Nanobody design against a Streptomyces GntR-type HTH protein

The starting design is a 126-residue nanobody (VHH) that sits with all three CDR loops against helices and adjoining loops of its target, an HTH gntR-type domain-containing protein from Streptomyces. None of these binders has been made or assayed, so all structures and binding effects are predictions.

Target sequence: MGPKSEPVYRTIREWIATGKYSPGSKLPSERTLSEELEIGRTALRQVLAKLVAEGVVEVHGRSSYRVPDRSVTTEAPADVEPNPGRSMASGRCTTTAG

Starting design: EVQLVESGGGLVQPGGSLRLSCAASGRSFDIYNMAWFRQAPGQEREFVAGIKWIGNRTLYADSVRGRFTNSRDNSKNTLYLQMNSLRAEDTAVYYCAALLPSPRYSLSDESSYDYWGQGTLVTVSS

Modelled complex:
Amino acid sequence: MGPKSEPVYRTIREWIATGKYSPGSKLPSERTLSEELEIGRTALRQVLAKLVAEGVVEVHGRSSYRVPDRSVTTEAPADVEPNPGRSMASGRCTTTAG
Amino acid sequence: EVQLVESGGGLVQPGGSLRLSCAASGRSFDIYNMAWFRQAPGQEREFVAGIKWIGNRTLYADSVRGRFTNSRDNSKNTLYLQMNSLRAEDTAVYYCAALLPSPRYSLSDESSYDYWGQGTLVTVSS
Repeated sequence: MGPKSEPVYRTIREWIATGKYSPGSKLPSERTLSEELEIGRTALRQVLAKLVAEGVVEVHGRSSYRVPDRSVTTEAPADVEPNPGRSMASGRCTTTAG
Repeated sequence: EVQLVESGGGLVQPGGSLRLSCAASGRSFDIYNMAWFRQAPGQEREFVAGIKWIGNRTLYADSVRGRFTNSRDNSKNTLYLQMNSLRAEDTAVYYCAALLPSPRYSLSDESSYDYWGQGTLVTVSS
């Protein structure tokens, strides 16, 4: 990723982390994202490809993406209220220490 | 989460100048759009100036255009508002605000902003 891509990558991750885009919701189109984040389409696609590879977003159509709406269940039931997240899609299933 | 603290307010004569600062703490200041809003007693809070996180593009309310300059220094996590040619109608509490950019936000719409400072009072009086 280029230097301008790193802040855009962090922005999209922060959207998801803060709930601006909840699980299952669609992200804006590539055109809209390119305009609003002031980044070229090629660099944006590299950012989105990285986010897809990390499981943070998923492809929804041509030039369209969404936040995954899935639960990680294999490790959750044993420590339901706390379940260790193995991927970005399951951060709420950590073991409760307290 | 971002915490914002304004400073630099005070009493100044008409035609004078002040520089407001907004110190940000917390993560990722450099990815937030920032703005100044102000509220005079008995009035609704109004947009003053906004600045995007990238490209340094700024937007100003018509009432302050040409007199106020909004800028940011990401290395210091600080937003600035240079206010020149101050008038009595500029008297207000000035608030710093931050939002993550998104296609459905408006830089000038206070409901778009996620984080707010406590405010700093600017009084323009003879």

Numbering runs sequentially along each chain and follows no antibody scheme. In the binder's CDR1, Asp30 forms a salt bridge with target Arg10, and Ile31 rests on target Pro7, Arg10 and Thr11. In CDR2, Lys52 pairs with target Glu38, Trp53 covers target Pro7, Val8 and Leu37, and Ile54 lies against target Lys4 and Glu38. In CDR3, residues 100 to 102 gather around target Trp15, Pro103 meets target Pro28, Thr32 and Glu36, and Asp114 pairs with target Lys20.

Each design is built from and compared with the reference, meaning the best design so far. The starting design is the first reference.

Design 1. Swapping Arg27 to Pro in CDR1 leaves predicted affinity about level. The arginine only grazes target Glu14, and the proline has no lasting contact with the target, so this side chain appears to contribute little. The swap is not kept.

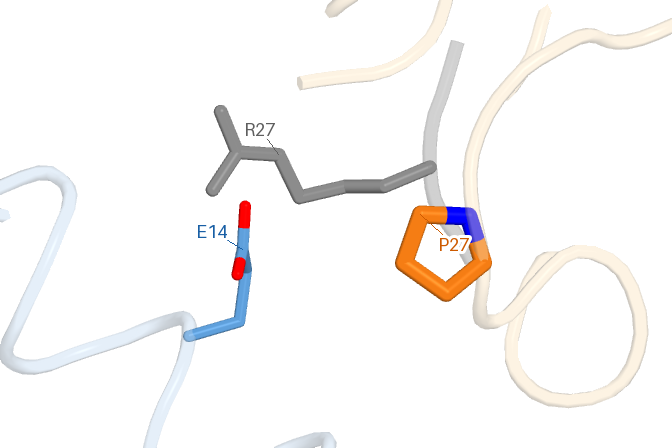
Arg27 to Pro near target Glu14, with the old side chain in gray, the new one in orange and target residues in blue. Only one of the repeated predictions is pictured each time, with dashes for its possible hydrogen bonds; the description keeps to bonds found in a majority of the models.

Design 2. Ile31 to Thr in CDR1 and Leu100 to Val in CDR3 together give a poorer predicted binder. In the reference, Ile31 lies on target Pro7, Arg10 and Thr11, and Leu100 on target Glu14, Trp15 and Lys20. The variant cannot be placed reliably, so its contacts are unknown. Both swaps remove nonpolar surface, a plausible cost, though their effects cannot be separated. The reference stays.

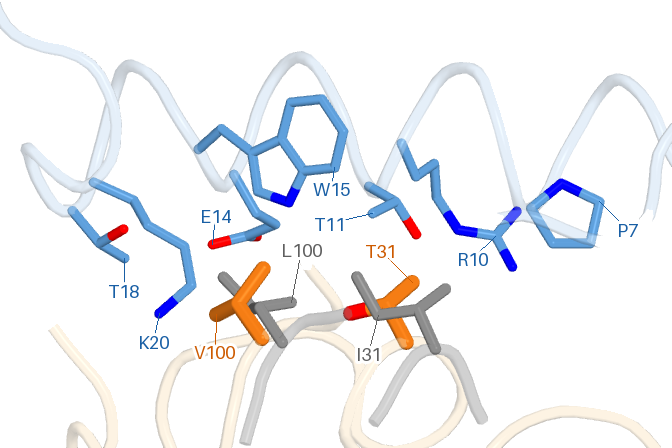
Ile31 to Thr and Leu100 to Val, with target Pro7, Arg10, Thr11, Glu14, Trp15 and Lys20.

Design 3. With Ile54 to Arg in CDR2, the modelled interaction gets stronger. Isoleucine simply leans on target Lys4 and Glu38. Arginine still lies along Glu38, but also forms a salt bridge with it and hydrogen bonds to the target backbone at Leu37 and Glu38. Nearby, binder Asn56 gains a hydrogen bond to the same glutamate. A long, positive hydrogen-bond donor seems well suited to a spot that offers both a carboxylate and backbone carbonyls. This design becomes the reference.

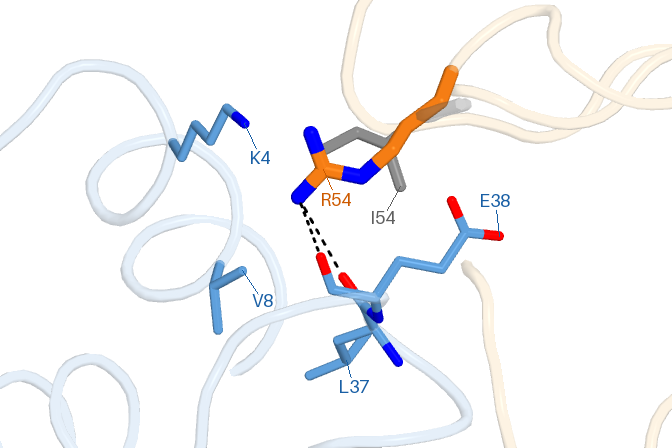
Ile54 to Arg, with target Lys4, Val8, Leu37 and Glu38.

Design 4. Pro101 to Val and Ser102 to Arg, neighbours in CDR3, make predicted affinity rise sharply. Valine keeps the proline's contact with target Thr11 and its backbone hydrogen bond to target Trp15, while giving up target Leu37. Serine only brushes target Trp15, Lys20 and Glu36, whereas arginine settles against Trp15. Binder Ile31 also picks up target Glu14. Laying arginine against an indole ring may outweigh the cost of bringing its charge near target Lys20, but neither swap is tested alone. Both are carried into the new reference.

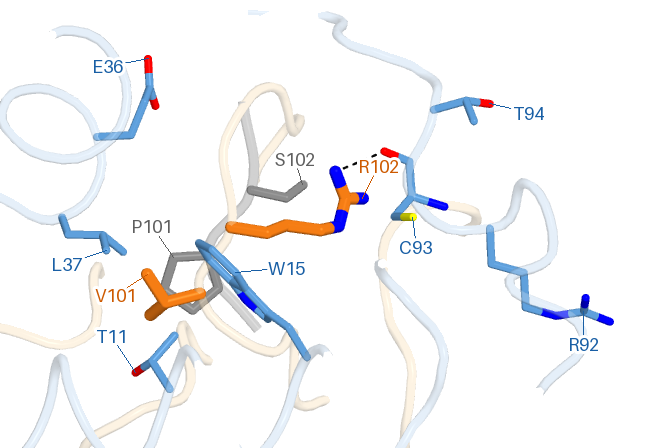
Pro101 to Val and Ser102 to Arg, with the old binder laid onto the new pose and target residues including Thr11, Trp15, Glu36 and Leu37.

Design 5. Tyr32 to Leu in CDR1 is predicted to bind much worse. Tyrosine makes only glancing contact with target Glu14, and leucine makes none that persists, which hardly explains so large a drop. Elsewhere, binder Leu100 loses target Lys20 and binder Pro103 loses target Thr32. The aromatic ring may therefore act indirectly, by supporting the binding loops. Tyr32 stays.

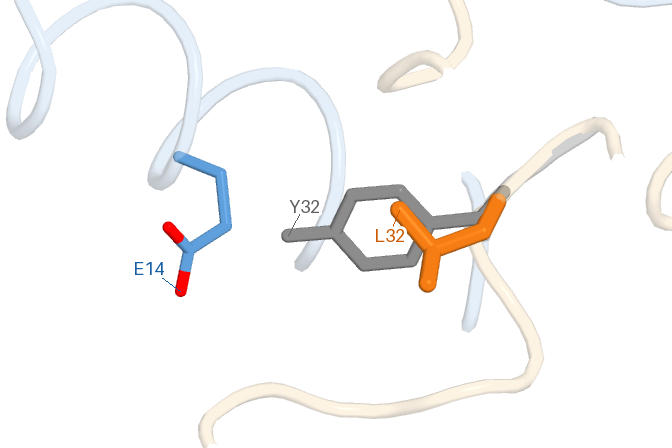
Tyr32 to Leu beside target Glu14.

Design 6. Val101 to Leu with Arg102 to Ser in CDR3 is strongly disfavored by the calculation. Leucine keeps the contact with target Thr11 and the backbone hydrogen bond to target Trp15, and also reaches target Leu37. The restored serine again only skims Trp15 and its surroundings. In CDR2, Arg54 loses its salt bridge and packing with target Glu38, along with its hydrogen bond to the Leu37 backbone. The cause could be the missing arginine, crowding by leucine, or both. Neither swap is kept.

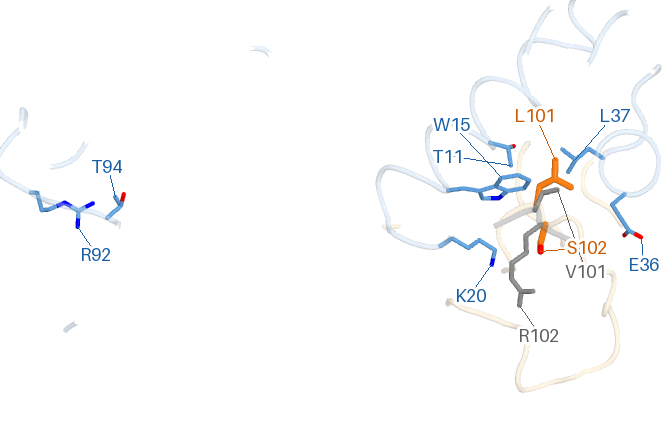
Val101 to Leu and Arg102 to Ser, with target residues including Thr11, Trp15, Lys20, Glu36 and Leu37.

Design 7. After Asp30 to Ser in CDR1 and Ser112 to Asp in CDR3, predicted affinity falls steeply. At position 30, the salt bridge with target Arg10 gives way to a hydrogen bond from an uncharged side chain. Position 112 has no stable target contact before or after. The lost charge pair is the likelier cause, although an indirect effect of Asp112 is possible. The reference is unchanged.

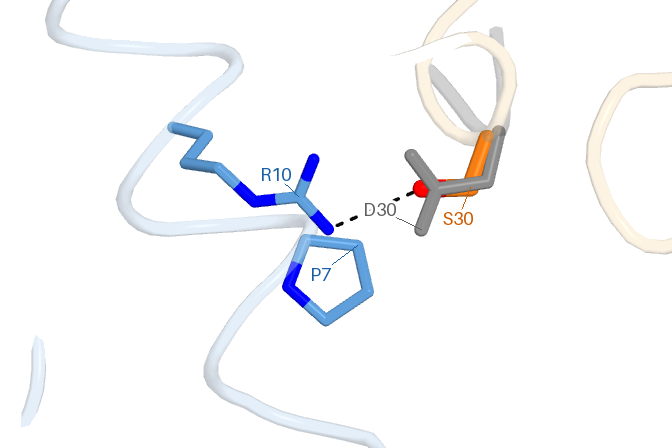
Asp30 to Ser, with target Pro7 and Arg10.

Design 8. Arg54 to Asn in CDR2 makes the modelled interaction much weaker. Asparagine manages a hydrogen bond to target Glu38, but the salt bridge, the packing and the bonds to the target backbone at Leu37 and Glu38 all go. Read alongside design 3, this suggests that polarity alone is not enough and that arginine's charge and reach matter. Arg54 is retained.

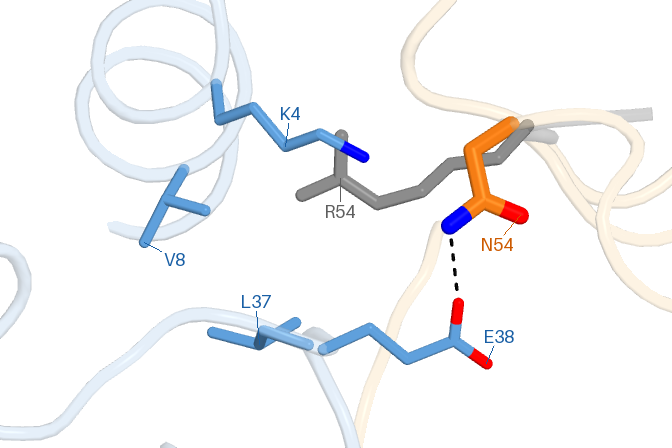
Arg54 to Asn, with target Lys4, Val8, Leu37 and Glu38.

Design 9. Leu100 to Tyr in CDR3 yields a far poorer predicted binder. Leucine nestles against target Glu14, Trp15 and Lys20, where an indole ring and the carbon stems of charged residues can offer nonpolar surface. The tyrosine variant has no dependable pose to inspect. Its longer, rigid ring may not fit a space that suits leucine's shape. The swap is dropped.

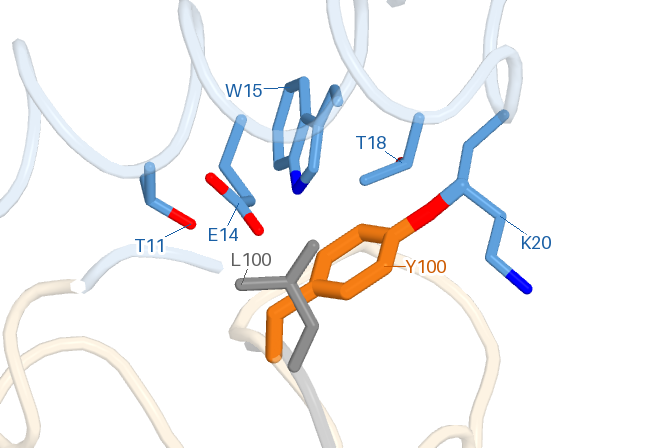
Leu100 to Tyr, with target Thr11, Glu14, Trp15, Thr18 and Lys20.

Design 10. Combining Ile31 to Thr in CDR1 with Leu100 to Arg in CDR3 gives a design predicted to bind far worse. The reference uses Ile31 against target Pro7, Arg10 and Glu14, and Leu100 against target Glu14, Trp15 and Lys20. As in design 2, the variant's placement is uncertain. Putting polar side chains at both nonpolar contacts probably spoils the fit, though the share of each is unknown. The reference stands.

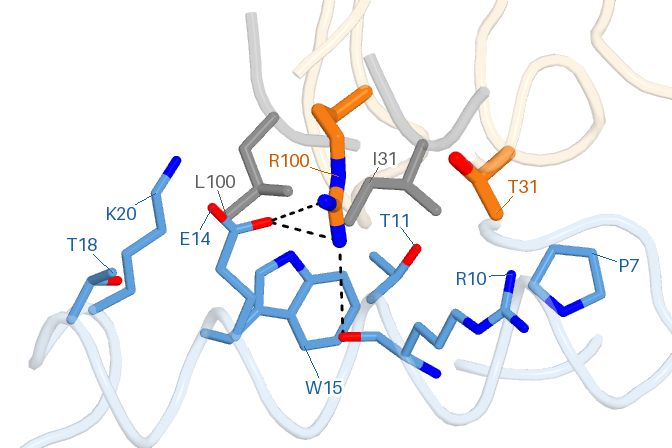
Ile31 to Thr and Leu100 to Arg, with target Pro7, Arg10, Thr11, Glu14, Trp15 and Lys20.

Design 11. With Arg54 to Phe in CDR2 and Leu100 to Thr in CDR3, predicted affinity falls a long way. No trustworthy pose emerges, so any explanation rests on the old contacts. Phenylalanine cannot reproduce arginine's salt bridge and hydrogen bonds around target Glu38, and threonine offers target Trp15 less nonpolar surface than leucine does. Either loss could matter, and neither swap is carried forward.

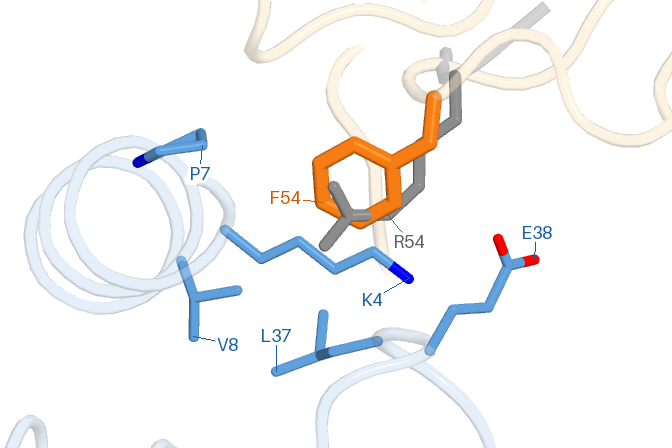
Arg54 to Phe, with target Lys4, Pro7, Val8, Leu37 and Glu38.

Design 12. Asp30 to Ser in CDR1, this time with Ser106 to Asp in CDR3, is heavily disfavored by the calculation. Ser30 again makes a hydrogen bond to target Arg10 in place of the salt bridge, and neither residue at 106 holds a target contact. Since designs 7 and 12 share the serine swap and a large drop, the charge at 30 looks important, although each also adds an aspartate to CDR3. The reference stays.

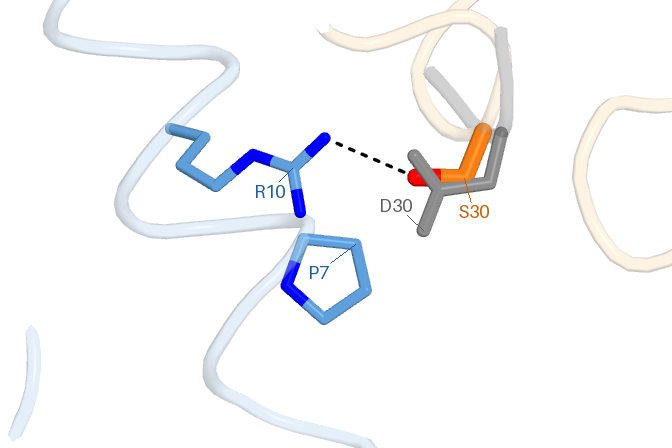
Asp30 to Ser beside target Pro7 and Arg10.

Design 13. Ser28 to His in CDR1 and Tyr105 to Lys in CDR3 produce a better predicted binder. Like serine, histidine hydrogen bonds to target Arg10, and it also rests against that residue. Position 105 makes no consistent target contact in either form. The extra contact with Arg10 is a reasonable explanation, but the binder also shifts on the target, and Lys105 may contribute indirectly. Both swaps enter the new reference.

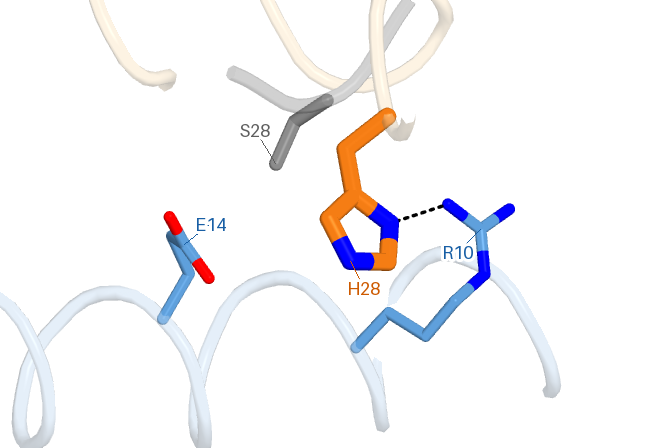
Ser28 to His, with target Arg10 and Glu14.

Design 14. When CDR2 takes Trp53 to Leu and Arg57 to Thr, the modelled interaction gets far weaker. Tryptophan spans target Pro7 and Leu37, while the smaller leucine keeps no hold on the target. Position 57 has no regular contact either way. The binder moves, and its Arg54 loses both its packing against target Glu38 and its hydrogen bonds to the target backbone at Lys4 and Leu37. Loss of the broad ring is the likely cause, though it is not isolated. Both swaps are discarded.

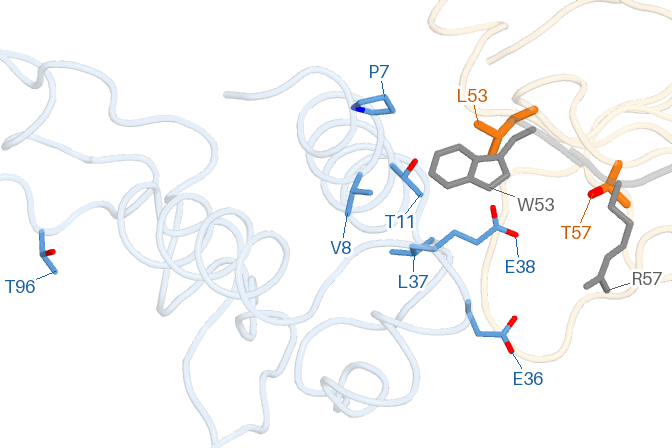
Trp53 to Leu and Arg57 to Thr, with target residues including Pro7, Val8, Leu37 and Glu38.

Design 15. Val101 to Tyr in CDR3 is predicted to bind much worse. The backbone hydrogen bond to target Trp15 survives, and the ring adds contacts with target Glu36 and Leu37, but the pose changes. Binder Ile31 trades target Glu14 for Thr11, binder Arg54 loses its bond to the backbone of target Lys4, and binder Leu100 leaves target Lys20. Bulk at 101 seems to gain local contact at the expense of the wider interface, which would also fit the leucine in design 6. Val101 stays.

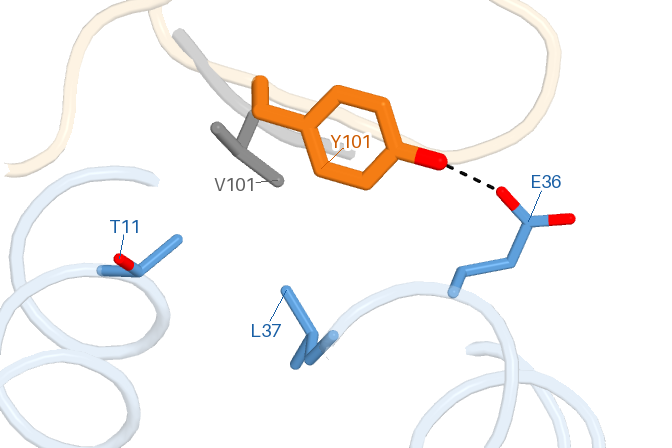
Val101 to Tyr, with target Thr11, Glu36 and Leu37.

Design 16. Tyr32 to Asp in CDR1 makes a much poorer predicted binder. The tyrosine's light contact with target Glu14 explains little, and the variant settles into no reliable pose. Repulsion from Glu14 is conceivable, but uncharged leucine also fares badly in design 5, so lost structural support from the ring is the inference that covers both. The swap is not kept.

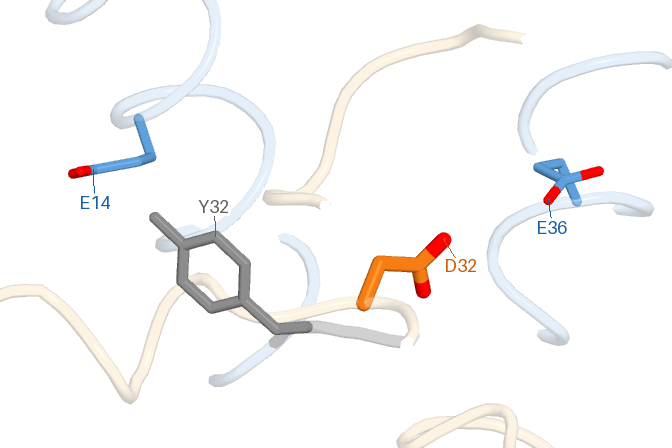
Tyr32 to Asp, with the variant laid onto the earlier design's pose near target Glu14 and Glu36.

The best design overall is design 13, which differs from the start by Ser28 to His, Ile54 to Arg, Pro101 to Val, Ser102 to Arg and Tyr105 to Lys. It is predicted to bind far better than the starting design, and its interface is modelled with confidence.

Final design: EVQLVESGGGLVQPGGSLRLSCAASGRHFDIYNMAWFRQAPGQEREFVAGIKWRGNRTLYADSVRGRFTNSRDNSKNTLYLQMNSLRAEDTAVYYCAALLVRPRKSLSDESSYDYWGQGTLVTVSS

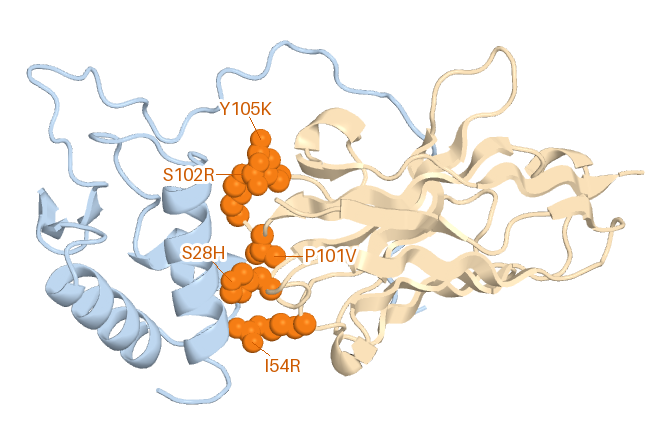
The whole final complex, with the target in pale blue, the binder in pale orange and the side chains that differ from the start as orange spheres.

The predictions favor a binder that covers the target's nonpolar surface and pairs with the charges around it. At target Glu38 they favor a long, positive donor at binder position 54, the only gain traced to a single swap, accompanied by Lys52 and Asn56. At target Arg10 they favor an acidic residue at 30, probably helped by histidine at 28. Around target Trp15 they favor leucine at 100 and a compact valine at 101 paired with arginine at 102. Binder Ile31 and the large aromatic Trp53 cover target Pro7, with Trp53 also reaching target Leu37, though both are only changed alongside other swaps. Binder Pro103 and the salt bridge from Asp114 to target Lys20 complete the interface and are untested.

The calculation disfavors shorter or uncharged residues at 54, bulk at 101, and every design that replaces Leu100, Asp30, Ile31 or Trp53. It also disfavors replacing Tyr32, which hardly meets the target but may hold the binding loops in shape.